Mutational analysis of a minibinder against ribonuclease VapC

The target is ribonuclease VapC from Actinomycetota.

Target sequence: MTRYLLDTNILLYARGGEHPYRDPCRATLLASRDGRLSLEASVEVVQEYAHVLLRRGDDRATILDEVDEVRAMLRLLEFDTDVLTVTTELLWSYADLGVRDAVHAATAIEADIDRVLSTDRVFDLVHEVNRVDPTDPELMPRS

Starting binder sequence: MTPEQREAFLRLVEAALERNGPEFFNGAEYIRGALRELGFEPAELDRETRERIVALFRKYWYAR

Predicted starting complex, target first:
Amino acid sequence: MTRYLLDTNILLYARGGEHPYRDPCRATLLASRDGRLSLEASVEVVQEYAHVLLRRGDDRATILDEVDEVRAMLRLLEFDTDVLTVTTELLWSYADLGVRDAVHAATAIEADIDRVLSTDRVFDLVHEVNRVDPTDPELMPRS
Amino acid sequence: MTPEQREAFLRLVEAALERNGPEFFNGAEYIRGALRELGFEPAELDRETRERIVALFRKYWYAR
């Protein structure tokens, strides 16, 4: 079963409004639920998700209920000092890589996950990982 | 919220999960629905209750 490191934008699209990425992102979460692939995420994904929703002005109580739902759906990986060390190494190596994206790439590297599921093409710059778009047919290697 | 009320709340959430399944990510709505039915605010859910909510969501998400 292929392992993917989840970027926050997958959650935002899957749980957001009408958008071409919504159904593909939902399909990846359902595929992981069904054991067709493995989605794993930094704990920072949940924090980032909540932050985005709070900045959009969504109701705080509703957001916190959604956080409980989201963390139940994901296999979460710790953000520790080893991940932080790799994060800073990536920031030194890739000038265009943002800190949050570097955390996700570093989490993947430290967990020995070579694929990052994301709509953000910035991950194409990071030689240590391979970005997979949620619309990529490779995600569904078999039913 | 009393222990009896907590159990009633959790039964309502679980009933919604059983009836609707986790397919479309509606767990937050099931929490709010149960709170409205019993007349409680979200802040009245203590840590123990929140942990049990997460356990229910995980049970029904992976229980195919």
């Amino acid at each position: 079963m292929t392992r993917y490191l989840l970027d926050t934008n997958i959650l935002l699209y899957a749980r957001g409004g009408e958008h071409p990425y919504r159904d593909p992102c939902r399909a990846t979460l359902l595929a992981s639920r069904d054991g067709r692939l493995s989605l794993e995420a930094s704990v920072e994904v949940v924090q980032e998700y909540a932050h985005v929703l709070l900045r959009r002005g969504d109701d705080r109580a509703t957001i916190l209920d959604e956080v409980d739902e989201v963390r139940a759906m994901l296999r979460l990986l710790e953000f520790d000092t080893d991940v932080l060390t790799v994060t800073t190494e990536l920031l030194w190596s890739y000038a265009d890589l943002g800190v949050r994206d570097a955390v996700h790439a570093a989490t993947a590297i430290e967990a020995d996950i070579d694929r990052v599921l994301s709509t953000d093409r910035v991950f194409d710059l990071v030689h240590e990982v391979n970005r997979v778009d949620p619309t990529d047919p490779e995600l569904m290697p078999r039913s | 919220m009393t222990p009896e009320q907590r159990e009633a709340f959790l039964r309502l959430v679980e009933a919604a999960l059983e009836r609707n399944g986790p397919e479309f990510f509606n767990g937050a709505e099931y929490i709010r629905g149960a709170l409205r039915e019993l007349g409680f605010e979200p802040a009245e859910l203590d840590r123990e209750t929140r942990e049990r909510i997460v356990a229910l969501f995980r049970k029904y998400w992976y229980a195919r």

All structures and binding outcomes described here come from computation, and none has been measured.

Phe24→Tyr, in the binder loop before helix 2, leaves predicted binding about the same, so the starting design remains the incumbent. The phenylalanine only grazes target Arg26, and the tyrosine is similarly peripheral, brushing target Glu69 and Met73.

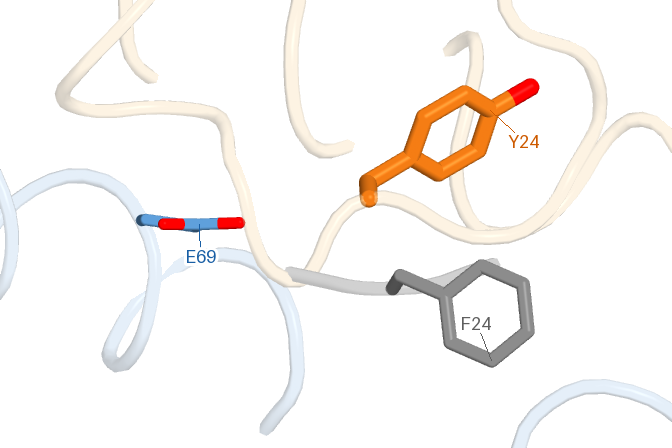
Phe24→Tyr near target Glu69, with the old binder laid onto the new pose, the old side chain gray, the new one orange and the target residue blue. In every panel, a dashed line is a polar contact in that particular model; a bond that most other predictions lack is treated as absent in the text.

Arg58→Trp, in binder helix 3, is strongly disfavored by the calculation. The arginine rests against target Ala72, whereas the variant cannot be placed reliably on the target. A rigid indole may be too bulky for a site that accommodates a flexible chain.

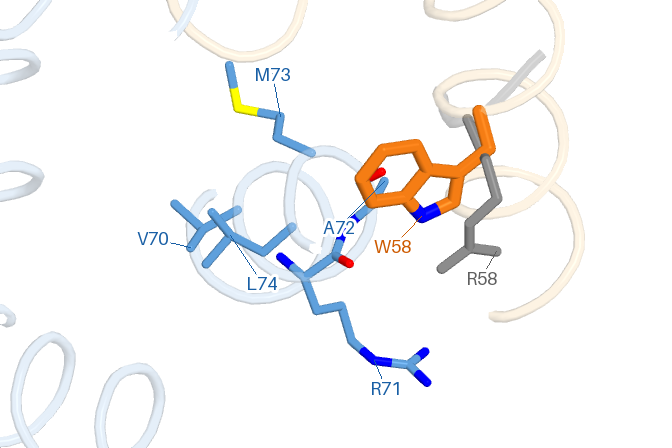
Arg58→Trp laid onto the earlier design's pose, beside target residues Val70 to Leu74.

The binder loop mutation Phe25→Thr makes little difference to predicted binding and is not kept. Packing against target Arg26, Leu29 and Met73 gives way to glancing contact with Arg15 and Glu69. The contacts do not explain why this loss is tolerated.

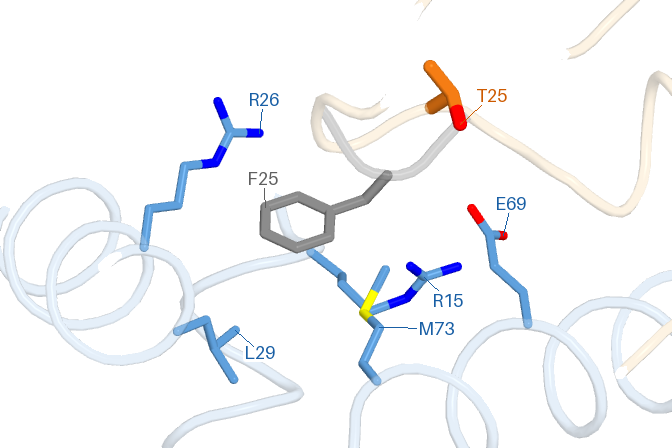
Phe25→Thr with target Arg15, Arg26, Leu29, Glu69 and Met73.

Ala28→Ile, early in binder helix 2, is predicted to weaken binding. Both residues lie against target Asp65 and Glu66, and binder Arg50 gains contact with target Leu64. A larger, branched hydrocarbon probably suits this acidic surface poorly, since it covers carboxylates without offering a hydrogen bond.

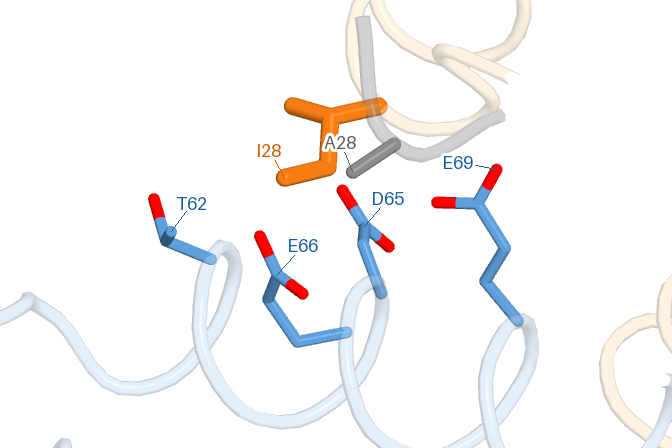
Ala28→Ile with target Thr62, Asp65, Glu66 and Glu69.

Glu23→Phe, in the binder loop before helix 2, is predicted to strengthen binding greatly, and this variant becomes the incumbent. The glutamate hardly reaches target Leu30 and Arg33, while the phenylalanine settles against target Glu69. Binder Arg32 loses its hydrogen bond to target Thr62. The gain plausibly reflects both new packing and the removal of a negative charge near an acidic helix.

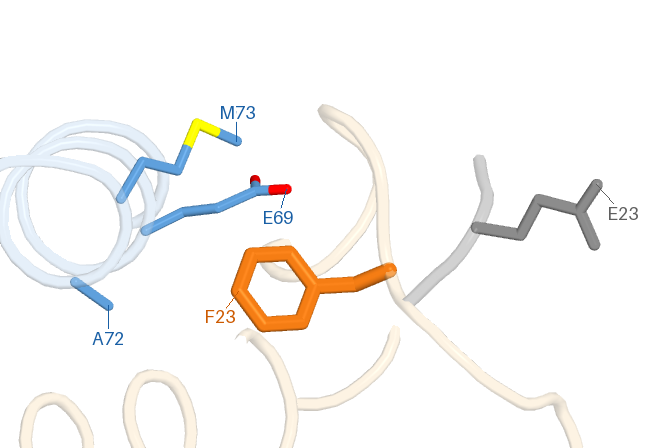
Glu23→Phe with target Glu69, Ala72 and Met73, the old binder laid onto the new pose.

Ala28→Ser, in binder helix 2, is favored by the calculation and is carried forward. Serine keeps the contact with target Asp65 and adds a hydrogen bond to it. Elsewhere, binder Phe25 meets target Tyr49, and binder Arg32 recovers its bond to target Thr62. A small hydroxyl-bearing side chain appears to give the carboxylate a partner that alanine and isoleucine cannot.

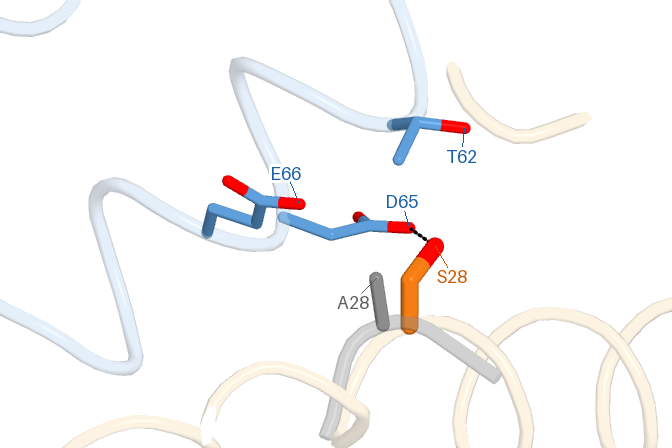
Ala28→Ser with target Thr62, Asp65 and Glu66.

At the same binder position, Ser28→Pro is predicted to weaken binding, so serine stays. Proline contacts target Thr62, Asp65 and Glu66 but cannot donate a hydrogen bond. Binder Phe25 also leaves target Tyr49, and binder Tyr62 loses its bond to the backbone of target Met73. The result suggests that hydrogen bonding matters more here than broader packing.

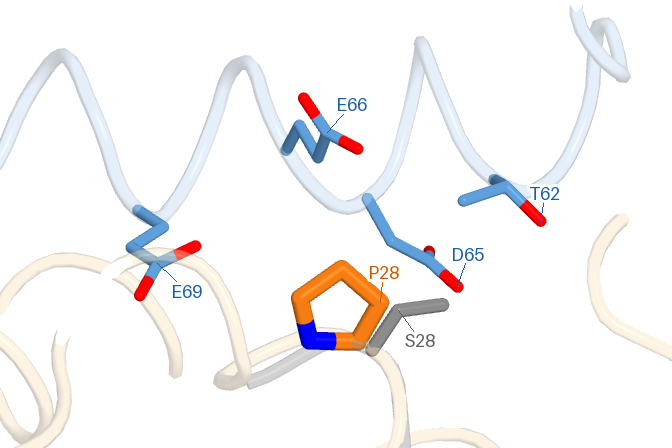
Ser28→Pro with target Thr62, Asp65, Glu66 and Glu69.

Phe40→Leu, in the binder loop after helix 2, is neutral in the calculation, and the incumbent stands. Neither residue touches the target consistently, which probably accounts for the result, although binder Phe23 picks up contact with target Ala72.

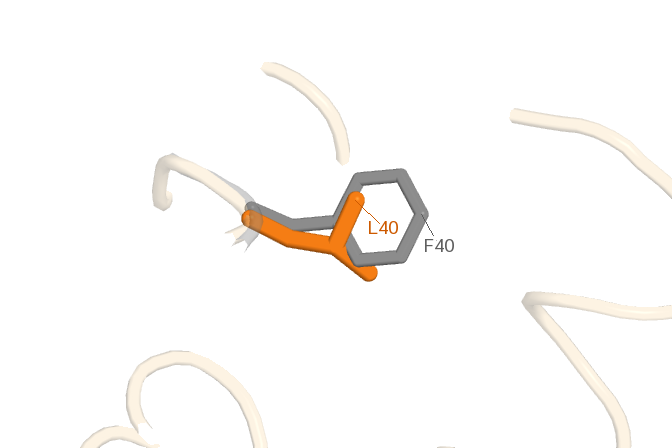
Phe40→Leu, with no target residue close enough to be drawn.

Arg32→Gln, in binder helix 2, is predicted to strengthen binding and joins the incumbent. Arginine forms a salt bridge with target Asp59 and a hydrogen bond to Thr62; glutamine bonds to both target Thr62 and Asp65. Its shorter amide, able to donate and accept hydrogen bonds, seems to fit well enough to outweigh losing the salt bridge and the bond from binder Tyr62 to the target Met73 backbone.

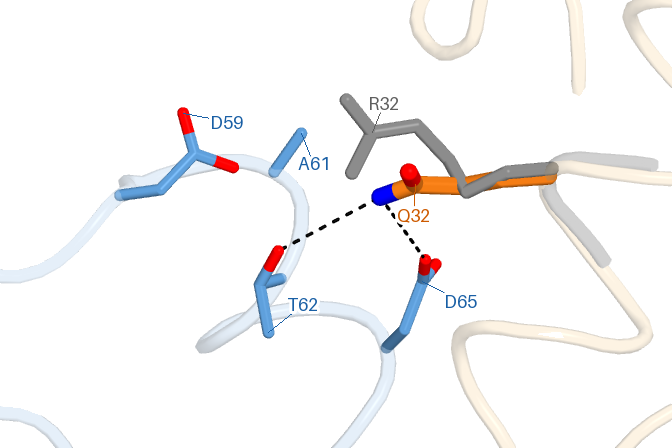
Arg32→Gln with target Asp59, Ala61, Thr62 and Asp65.

With Arg50→Gln, in binder helix 3, predicted binding weakens sharply. Arginine forms salt bridges with target Asp65 and Asp68, whereas glutamine only skims Asp68. Binder Gln32 loses its bond to target Thr62, although binder Tyr62 regains its bond to the target Met73 backbone. The paired aspartates apparently call for a long, positively charged partner.

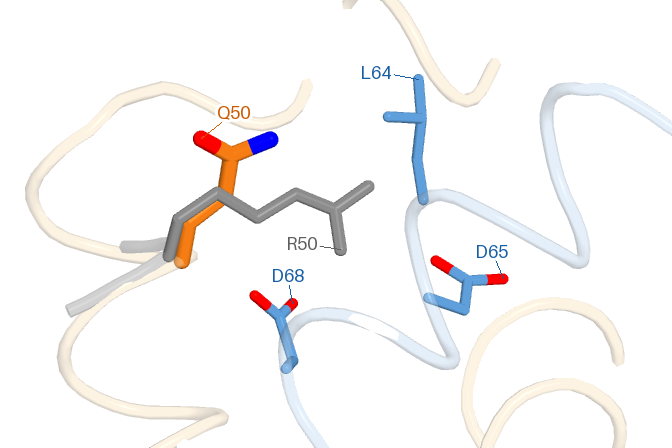
Arg50→Gln with target Leu64, Asp65 and Asp68.

Arg50→Glu, at the same binder site, is heavily disfavored by the calculation. No dependable bound arrangement emerges. In the incumbent's geometry, glutamate would face target Asp65 and Asp68, presumably turning attraction into repulsion.

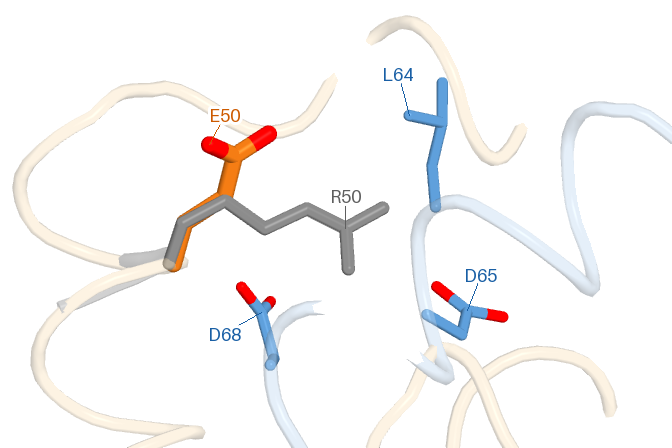
Arg50→Glu laid onto the earlier design's pose, beside target Leu64, Asp65 and Asp68.

Phe57→Tyr, in binder helix 3, is predicted to weaken binding. Either ring lies against target Asp68 and Glu69. Binder Tyr62 regains its bond to the target Met73 backbone, but binder Phe25 and Pro42 lose their packing on target Met73 and Ala61, respectively. Accommodating the hydroxyl may shift the binder enough to loosen these other contacts.

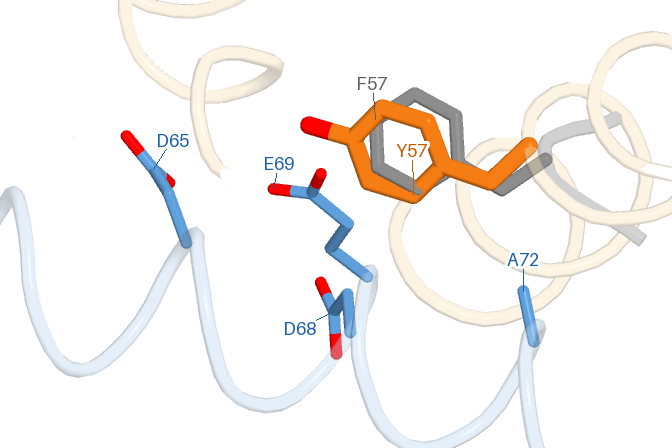
Phe57→Tyr with target Asp65, Asp68, Glu69 and Ala72.

Asn26→Phe, just before binder helix 2, brings a large drop in predicted binding. The asparagine's backbone hydrogen bond to target Glu69 disappears, and phenylalanine makes only marginal contact with target Arg15 and Glu66. Binder Pro22 also separates from target Arg33, and binder Phe23 from target Glu69 and Met73, suggesting that the whole loop is displaced.

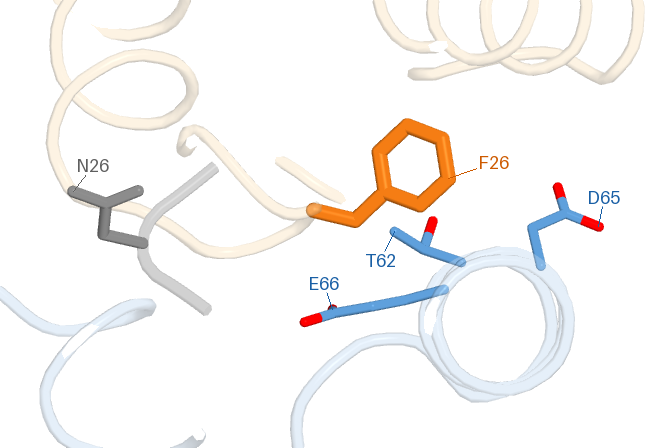
Asn26→Phe with target Thr62, Asp65 and Glu66, the old binder laid onto the new pose.

Arg50→Asn, in binder helix 3, is predicted to weaken binding severely. The variant's position on the target is uncertain, and a short, neutral amide could not reproduce the salt bridges to target Asp65 and Asp68. As with glutamine and glutamate, lost positive charge and reach are the likely causes.

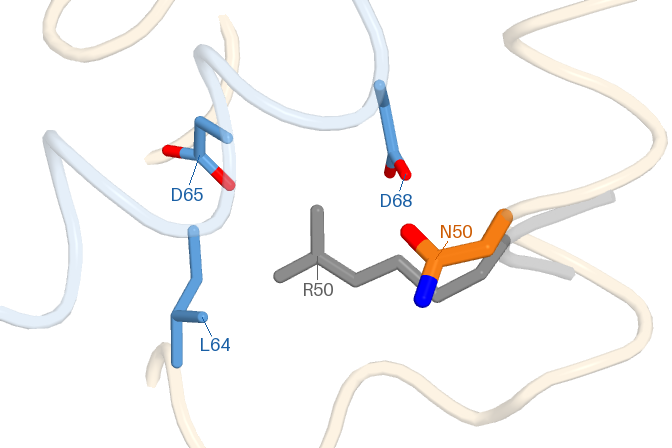
Arg50→Asn laid onto the earlier design's pose, beside target Leu64, Asp65 and Asp68.

Val54→Met, one turn further along binder helix 3, is strongly disfavored by the calculation. Like valine, methionine sits against target Asp68 and Arg71. However, binder Glu51 loses its salt bridge with target Arg71, binder Gln32 its bond to target Asp65, and binder Phe25 its contact with target Met73. The longer side chain may wedge the surfaces apart.

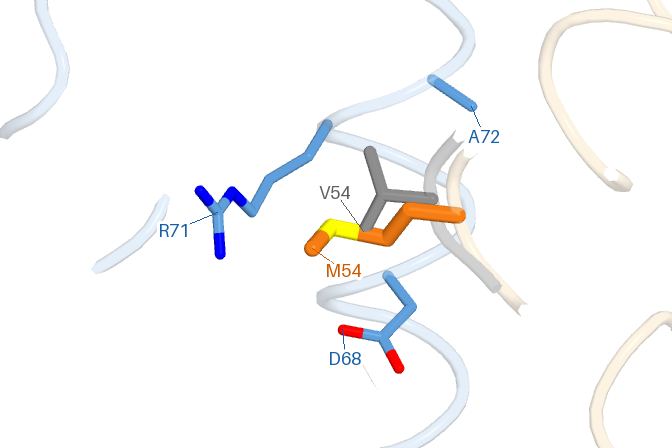
Val54→Met with target Asp68, Arg71 and Ala72.

For Phe57→Ala, in binder helix 3, the calculation predicts much weaker binding. The ring that covers target Asp68 and Glu69 is removed, and no trustworthy complex results. Together with the tyrosine variant, this suggests that the site needs a large nonpolar surface without an added hydroxyl.

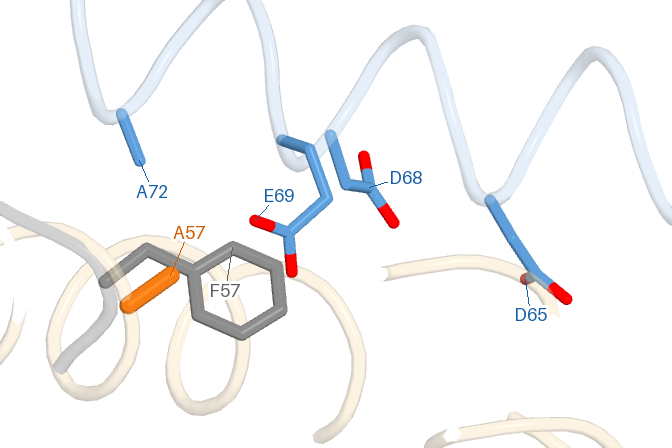
Phe57→Ala with target Asp65, Asp68, Glu69 and Ala72.

Gly27→Tyr, at the start of binder helix 2, is disfavored by the calculation. Packing against target Glu69 replaces glycine's backbone hydrogen bond to it. Binder Val54 gains contact with target Ala72, and binder Tyr62 bonds to the target Met73 backbone. However, binder Phe23 and Phe25 both leave target Met73, and Phe23 also leaves Glu69. The ring probably keeps the binder backbone from approaching the carboxylate.

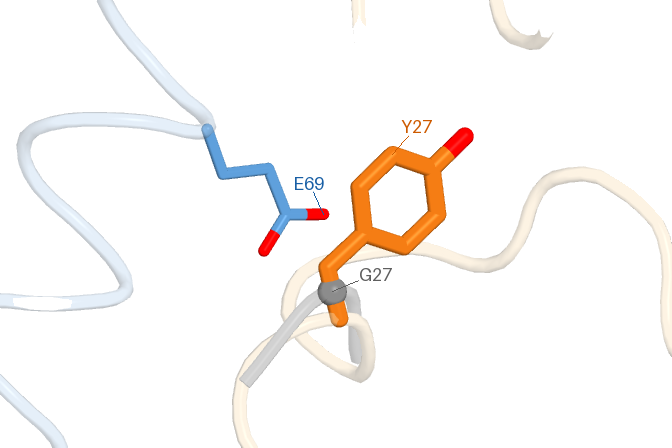
Gly27→Tyr with target Glu69.

The best design overall carries Glu23→Phe, Ala28→Ser and Arg32→Gln. It is strongly favored over the starting design by the calculation, and its interface is modelled with confidence.

Final binder sequence: MTPEQREAFLRLVEAALERNGPFFFNGSEYIQGALRELGFEPAELDRETRERIVALFRKYWYAR

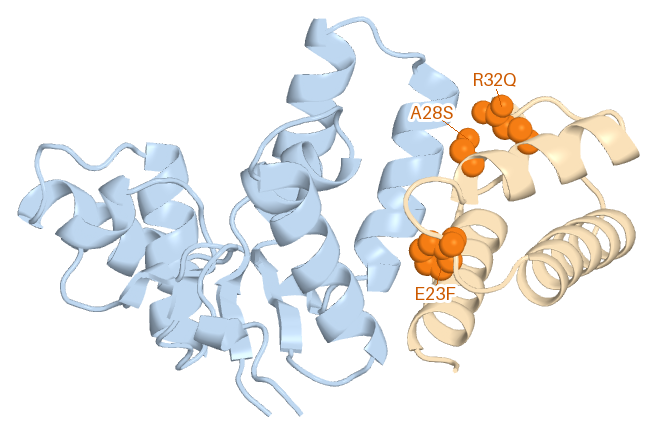
The final complex, with the target pale blue, the binder pale orange and the side chains that differ from the start as orange spheres.

The predictions favor a binder that complements the target's acidic helix around Asp65, Asp68 and Glu69. On the binder, this means a long cation at position 50, a small hydrogen-bond donor at 28 and a neutral amide at 32, all converging on target Asp65. Binder Asn26 and Gly27 present their backbone to target Glu69, while phenylalanines at 23 and 57 and a compact valine at 54 supply packing. Binder Phe24, Phe25 and Trp61 cover the neighboring patch around target Leu29, although their importance is less certain: Trp61 is untested, and the mutations at 24 and 25 are neutral in the starting design.

The predictions argue against neutral or acidic replacements for binder Arg50, bulky rings at 26, 27 or 58, isoleucine or proline at 28, and a longer side chain at 54. At 57, they favor keeping the phenyl ring intact and unsubstituted.